# Substitutions in an antibody against a Flavobacterium NTF2 family protein

The starting design was an antibody Fv directed at a nuclear transport factor 2 (NTF2) family protein from Flavobacterium.

Target: MRKLFLVGLIFTCQMITAQQAEVQKVIEDFFVAFHAKDTIKMKDFCDDKMILKIIEENKNQVFTESFSDLLRSIGTTPEDIKFQENILSYDIKIDGKLASVWAPYEFYVNGKLSHKGVDVFQLFYDEKQWKIISLIYNIR

Starting Fv: VH: QVQLQQPGAELVMPGASVKLSCKASGYTFSRYYIHWVKQRPGEGLEWIGEINMGRGNTNDNQKFKGKATLTVDKSSSTAYMQLSSLTSEDSAVYYCARDKSSFFLLEYMDYWGQGTSVTVSS VL: DIQMTQSPSSLSASLGGKVTITCKASQDIGIHLAWYQHKPGKGPRLLIHYDELKGPGIPSRFSGSGSGRDYSFSISNLEPVDIATYYCLQYKRGNTFGAGTKLELK

In silico complex, binder last:
Amino acid sequence: MRKLFLVGLIFTCQMITAQQAEVQKVIEDFFVAFHAKDTIKMKDFCDDKMILKIIEENKNQVFTESFSDLLRSIGTTPEDIKFQENILSYDIKIDGKLASVWAPYEFYVNGKLSHKGVDVFQLFYDEKQWKIISLIYNIR
Amino acid sequence: QVQLQQPGAELVMPGASVKLSCKASGYTFSRYYIHWVKQRPGEGLEWIGEINMGRGNTNDNQKFKGKATLTVDKSSSTAYMQLSSLTSEDSAVYYCARDKSSFFLLEYMDYWGQGTSVTVSS
Amino acid sequence: DIQMTQSPSSLSASLGGKVTITCKASQDIGIHLAWYQHKPGKGPRLLIHYDELKGPGIPSRFSGSGSGRDYSFSISNLEPVDIATYYCLQYKRGNTFGAGTKLELK
């Protein structure tokens, strides 16, 4: 009786950890593409109509953008500007085909710290892969 | 070629209002902010505020609240700054400058107009 | 909000020489500092952004450096075309110019 219950708990924990690892991998691969300015590859991880909102603390405003405009902004960034977003931690919640991620970050330009914030991702599992359907972040 | 076209001069009466223009060409204006900057004779540069050419939202220097009002006409790719209740302290050169709207970089003014010289006299 | 203290207010230098201008921010602005050249009758020209990166077409004799709150701008091998007023700008929070430095030839 107790052994069967413990085995069920271990199996459930392993499945949750595996799902969390898949979600984290998608976000990591998204950032690899972002850092490479590979806008074609970035589309592989995202819904074409994903929600994109930016909270810029110093302007006291929320900006709403399209994913296509974000890609264009990346593609027009000069080659001598190298940006790196480092995720400090992943807090991942999964319920069925929905994932939510709270990810504090530090953003670097040419090796120097530019700003900090939190990336809030929402993802959907489409029976093949997890796709980013929302990214909301602040800039401090 | 990128251009920010400003009228060269404006002569205006004290107490009146003036509407300064900054016409953008040679780039996709809706992806940029237009900033306005004041320089009085013999003085330095002073930031007035900014407006997003696509969305029309503004961020303003509190010092110029009630003095300067920023607007945009998307159809003509023109930013406007209205100065109200003019006094001799408003006599200055006023520049417009563009700033690329970026979603992950804090950006700066990269291209400037030649300025409009405003003279307030009776 | 953020104030910028620029020094000196003016300086004189010889052709071929080197000059250094400084700006100090009232708060940490990180890399968000730009330097502008301003000549009478013209709009300001971007020289340096992100504290040390040269703008397009800017000669190597212009340089910037700094960290946190303290920033320096230098011109080496001075040429007659460098006679201008120079301004720093912080763009971390709002936009604040330094008071300017007028560069003259001896």

Numbering runs sequentially along each chain. All structures and binding effects here were computed, and only experiments could confirm them.

CDR-H3 sat against a largely hydrophobic target surface, with heavy Phe103 touching Ile54 and Leu70, and heavy Phe104 among Phe34, Leu70, Ile74, Phe83 and Phe107. CDR-H2 reached target Lys59 and Gln61, while the light chain met Asn58, Lys112 and Ser114. This design was the first reference, meaning the best so far.

## 1. Light 92 and 94

Changing light lysine 92 to glutamate and glycine 94 to lysine left predicted binding essentially unchanged. In CDR-L3, Glu92 kept the backbone hydrogen bond to target Asn58 but lost those to Ser114 and Arg140, and Lys94 only grazed Asn58. Neither substitution was kept.

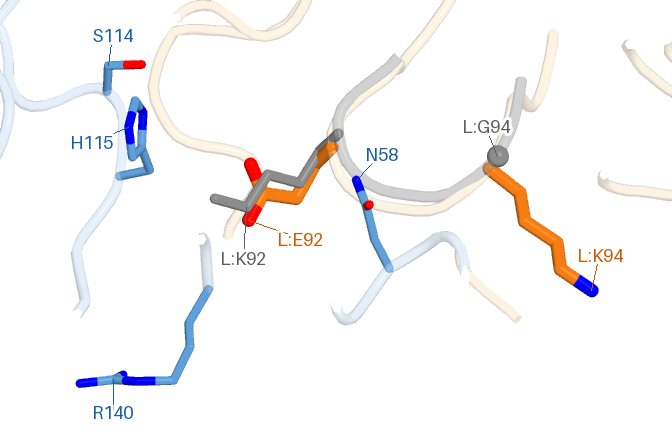
Light lysine 92 to glutamate and glycine 94 to lysine near target Asn58, Ser114 and Arg140, with old side chains gray, new ones orange and target residues blue. Each close-up shows one of several predicted models, with close polar atoms joined by dashes; the discussion ignores those that don't recur across predictions.

## 2. Heavy 50, 57 and 104

With heavy glutamate 50 to glutamine, asparagine 57 to serine and phenylalanine 104 to valine, predicted binding was greatly reduced. Neutral Gln50 lost the salt bridge to target Lys59, and the small Val104 retained only Phe83 of the hydrophobic cluster. Either loss could be responsible. Ser57 still hydrogen-bonded to target Gln61.

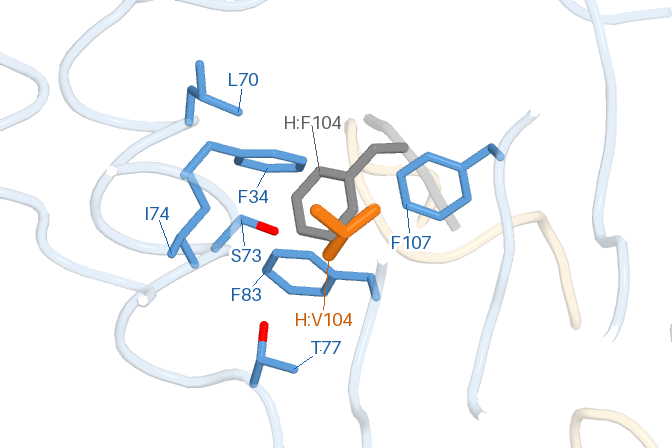
Heavy phenylalanine 104 to valine among target Phe34, Leu70, Phe83 and Phe107.

## 3. Heavy 58 and 105, light 93

Heavy threonine 58 to glutamine, heavy leucine 105 to valine and light arginine 93 to leucine made the modelled interface deteriorate sharply. Gln58 lost a backbone hydrogen bond to target Gln61, but Val105 still touched target Phe107, and Leu93 still touched Asn58. Even with a few losses elsewhere, the contacts hardly explain so large a drop.

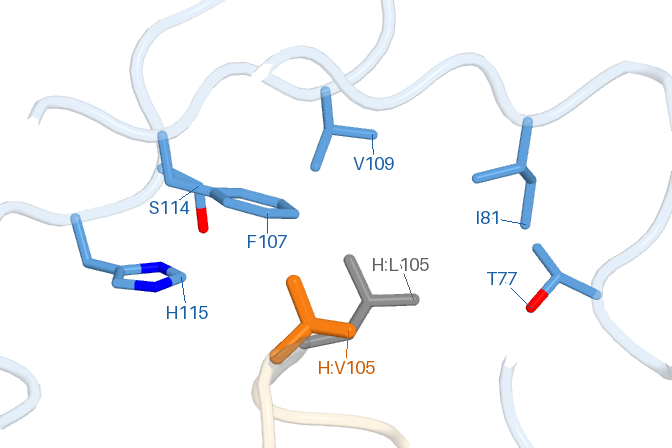
Heavy leucine 105 to valine near target Ile81 and Phe107.

## 4. Heavy 106, light 30 and 51

Heavy leucine 106 to isoleucine, light glycine 30 to leucine and light aspartate 51 to alanine improved predicted binding. Leu106 had scarcely reached target Ile139, whereas Ile106 packed against both it and His115, perhaps because its earlier branch fitted better. Leu30 added little contact, and Ala51 gave up a salt bridge to target Lys112. All three entered the reference, their separate contributions unknown.

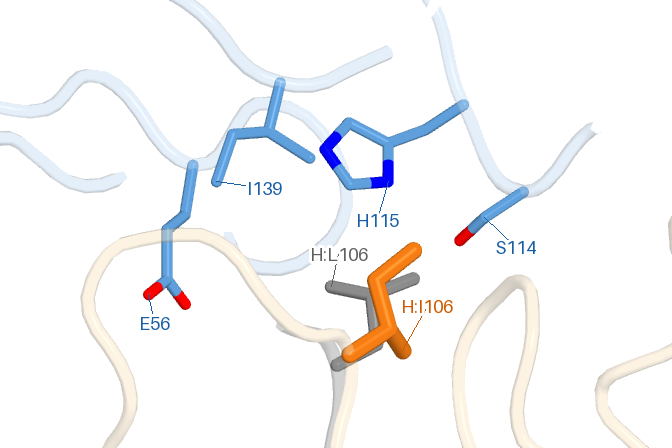
Heavy leucine 106 to isoleucine beside target His115 and Ile139.

## 5. Heavy 104, light 92 and 95

Heavy phenylalanine 104 to glutamine, light lysine 92 to tyrosine and light asparagine 95 to serine made binding less likely, by the model. The pose shifted, and Gln104 traded most of its hydrophobic neighbours for hydrogen bonds to target Glu85, Tyr105 and His115, apparently a poor exchange. Tyr92 lost the bond to target Arg140, while position 95 remained out of contact.

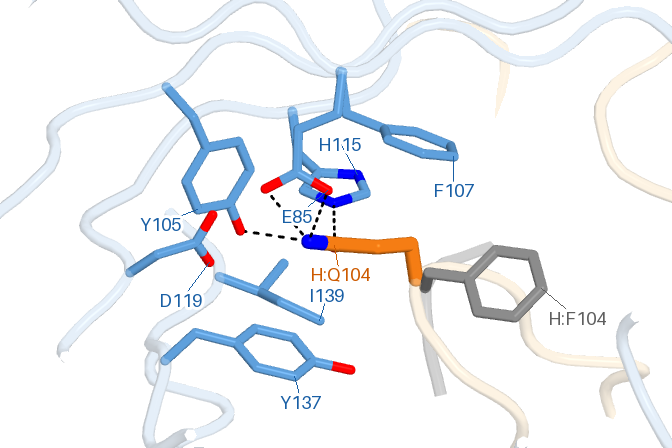
Heavy phenylalanine 104 to glutamine near target Glu85, Tyr105 and His115.

## 6. Heavy 57, light 53

The modelled interface improved with heavy asparagine 57 to lysine and light leucine 53 to isoleucine. The longer Lys57 swapped a hydrogen bond to target Gln61 for one to the Asn60 backbone, still lying against Gln61. Ile53 turned a glancing contact with target Ile81 into hydrophobic packing, and heavy Tyr33 gained contacts with target Glu56, Gln61 and Phe63. Both substitutions joined the reference.

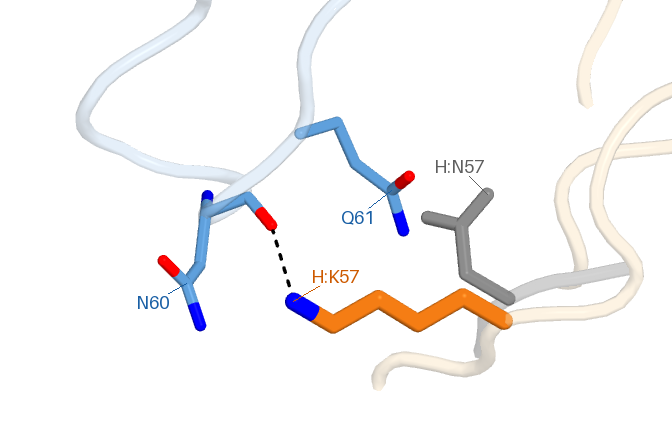
Heavy asparagine 57 to lysine near target Asn60 and Gln61, with the old binder laid onto the new pose.

## 7. Heavy 31 and 106, light 50

Predicted binding fell with heavy arginine 31 to aspartate, heavy isoleucine 106 to leucine and light tyrosine 50 to phenylalanine. The charge reversal in CDR-H1 moved a salt bridge from target Glu65 to Arg72. Leu106 lost target His115, and Phe50, lacking the hydroxyl, lost its hydrogen bond to Ser114. Any of these could have contributed.

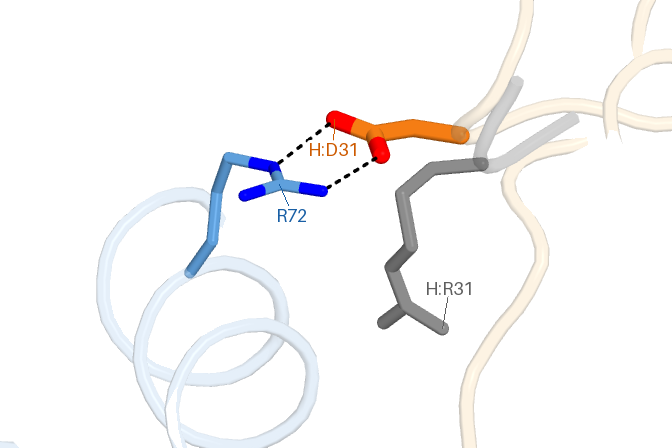
Heavy arginine 31 to aspartate near target Arg72, with the old binder laid onto the new pose.

## 8. Heavy 104, light 53

Heavy phenylalanine 104 to leucine, paired with light isoleucine 53 to valine, reduced predicted binding. Val53 still packed against target Ile81, but Leu104 lost Leu70, Phe107 and a backbone hydrogen bond to His115. This suggests that the site needs bulk as well as hydrophobicity.

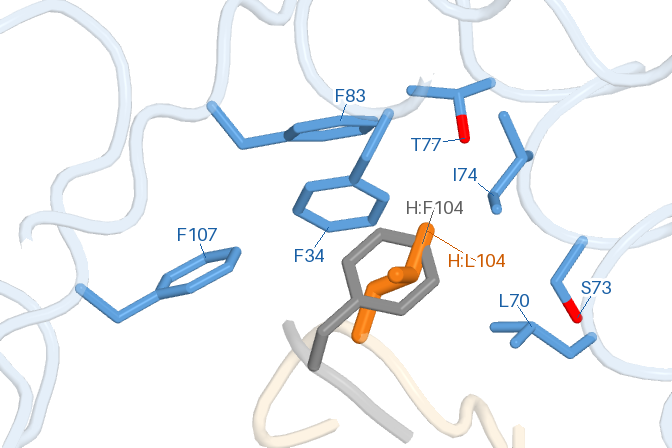
Heavy phenylalanine 104 to leucine among target Phe34, Leu70, Ile74 and Phe107.

## 9. Heavy 101 and 104, light 32

The design combining heavy serine 101 to asparagine, heavy phenylalanine 104 to serine and light histidine 32 to asparagine was less likely to bind, by the model. Ser104 touched only target Ile74, probably leaving the cluster underfilled. Asn101 left target Phe63 to bond with Glu56, which heavy Ser102 lost. Asn32 held only the backbone of target Ser114, where histidine had also bonded to the side chain.

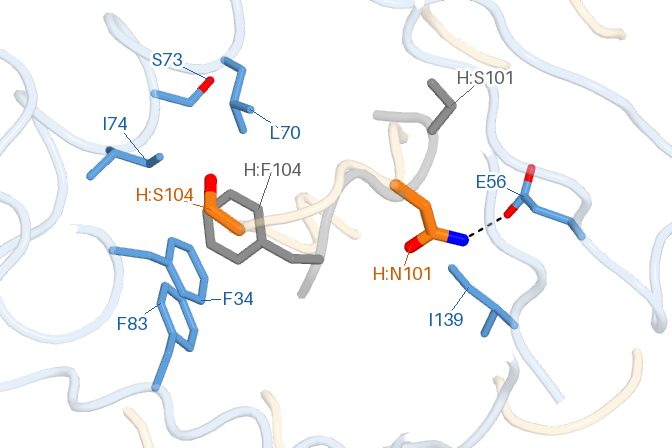
Heavy phenylalanine 104 to serine and serine 101 to asparagine, with target Phe34, Glu56 and Ile74.

## 10. Light 93

On its own, light arginine 93 to proline improved predicted binding. Arginine had hydrogen-bonded to target Asn58, which proline only brushed, so direct contact does not explain the gain. Proline may have steadied CDR-L3, since neighbouring Lys92 exchanged its bond to Asn58 for one to the target Arg140 backbone. This design became the reference.

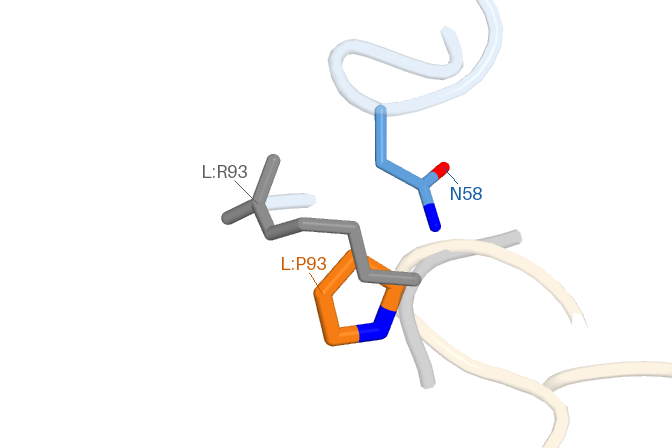
Light arginine 93 to proline beside target Asn58.

## 11. Light 52

Light glutamate 52 to aspartate left predicted binding about the same. The shorter acid in CDR-L2 still formed the salt bridge with target Lys112, whose flexible side chain presumably accommodated either length. The reference kept glutamate.

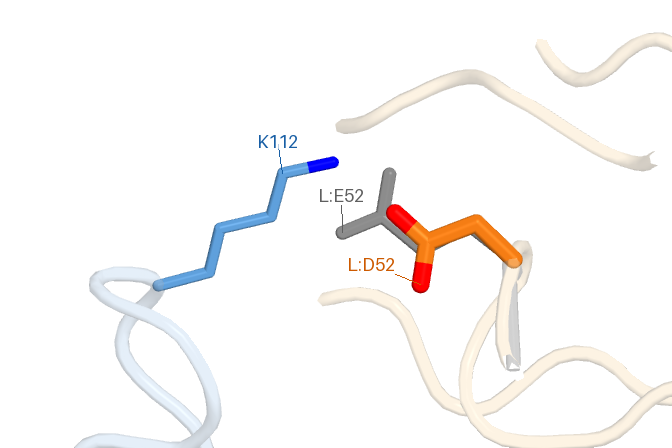
Light glutamate 52 to aspartate beside target Lys112.

## 12. Heavy 57 and 59, light 93

After heavy lysine 57 to isoleucine, heavy asparagine 59 to glutamine and light proline 93 to glutamine, the modelled interface deteriorated. Gln59 preserved the contacts with target Lys59, but the nonpolar Ile57 could not bond to the Asn60 backbone. Gln93 made no lasting contact and removed proline's constraint, another plausible cost.

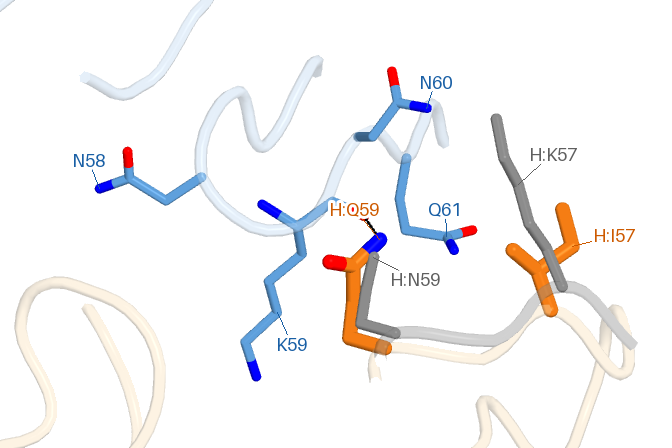
Heavy asparagine 59 to glutamine and lysine 57 to isoleucine near target Lys59, Asn60 and Gln61.

## 13. Heavy 31

Heavy arginine 31 to lysine reduced predicted binding. Both residues formed salt bridges with target Glu65 and Asp69, but only arginine also packed against them. Its broad, flat guanidinium group seemingly offered something beyond charge.

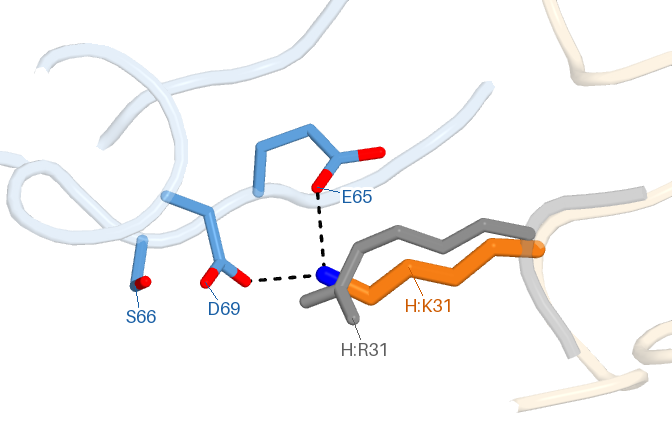
Heavy arginine 31 to lysine near target Glu65 and Asp69.

## 14. Heavy 33 and 102

Heavy tyrosine 33 to glutamate and serine 102 to aspartate made the design far less likely to bind, by the model. Glu33 gained a salt bridge to target Lys59 but lost the tyrosine's contacts with Glu56, Gln61 and Phe63. Asp102 also left target Glu56, bonding to Ser73 instead. Two hydrogen-bond donors to Glu56 had become acids, which probably repelled it.

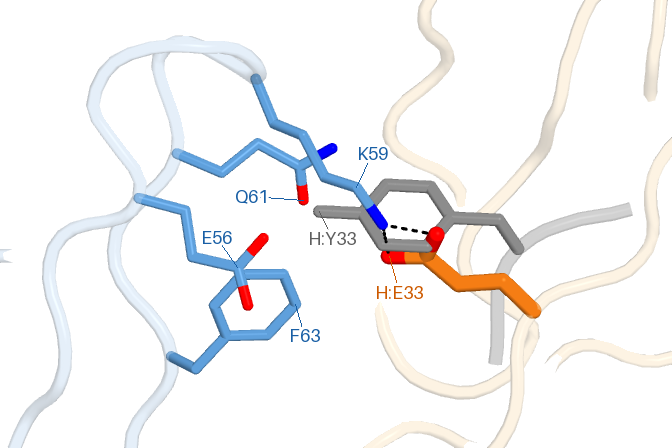
Heavy tyrosine 33 to glutamate near target Glu56, Lys59, Gln61 and Phe63.

## What the predictions favor

Design 10 was the best overall, with a confidently modelled interface and predicted binding far better than at the start. It carried heavy Lys57 and Ile106 and light Leu30, Ala51, Ile53 and Pro93.

Final Fv: VH: QVQLQQPGAELVMPGASVKLSCKASGYTFSRYYIHWVKQRPGEGLEWIGEINMGRGKTNDNQKFKGKATLTVDKSSSTAYMQLSSLTSEDSAVYYCARDKSSFFLIEYMDYWGQGTSVTVSS VL: DIQMTQSPSSLSASLGGKVTITCKASQDILIHLAWYQHKPGKGPRLLIHYAEIKGPGIPSRFSGSGSGRDYSFSISNLEPVDIATYYCLQYKPGNTFGAGTKLELK

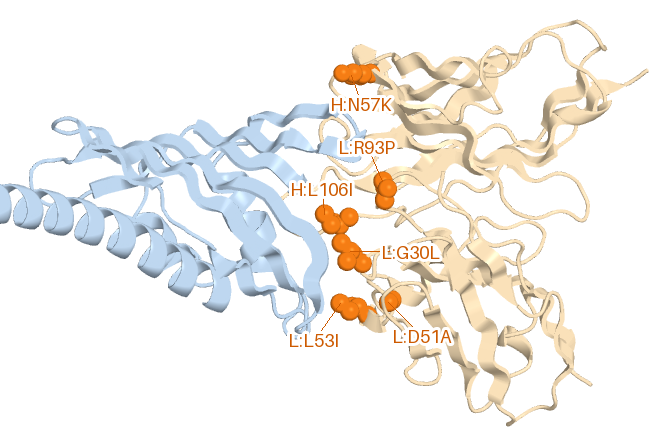
The final complex, with the target pale blue, the binder pale orange and side chains that differ from the start as orange spheres.

The predictions favor a large aromatic at heavy 104, filling the target's hydrophobic cluster beside heavy Phe103, whose replacement was never tried. Around this core they favor isoleucines at heavy 106 and light 53, against target His115 and Ile81. Among the polar contacts, they favor heavy Tyr33 and Ser102 as donors to target Glu56, heavy Glu50 opposite Lys59, and heavy Lys57 reaching Asn60. Most of these preferences were inferred from combined substitutions.

Single substitutions give firmer support for arginine over lysine at heavy 31, proline over arginine at light 93, and either acid at light 52. The main things to avoid appear to be smaller or polar residues at heavy 104 and negative charge facing target Glu56.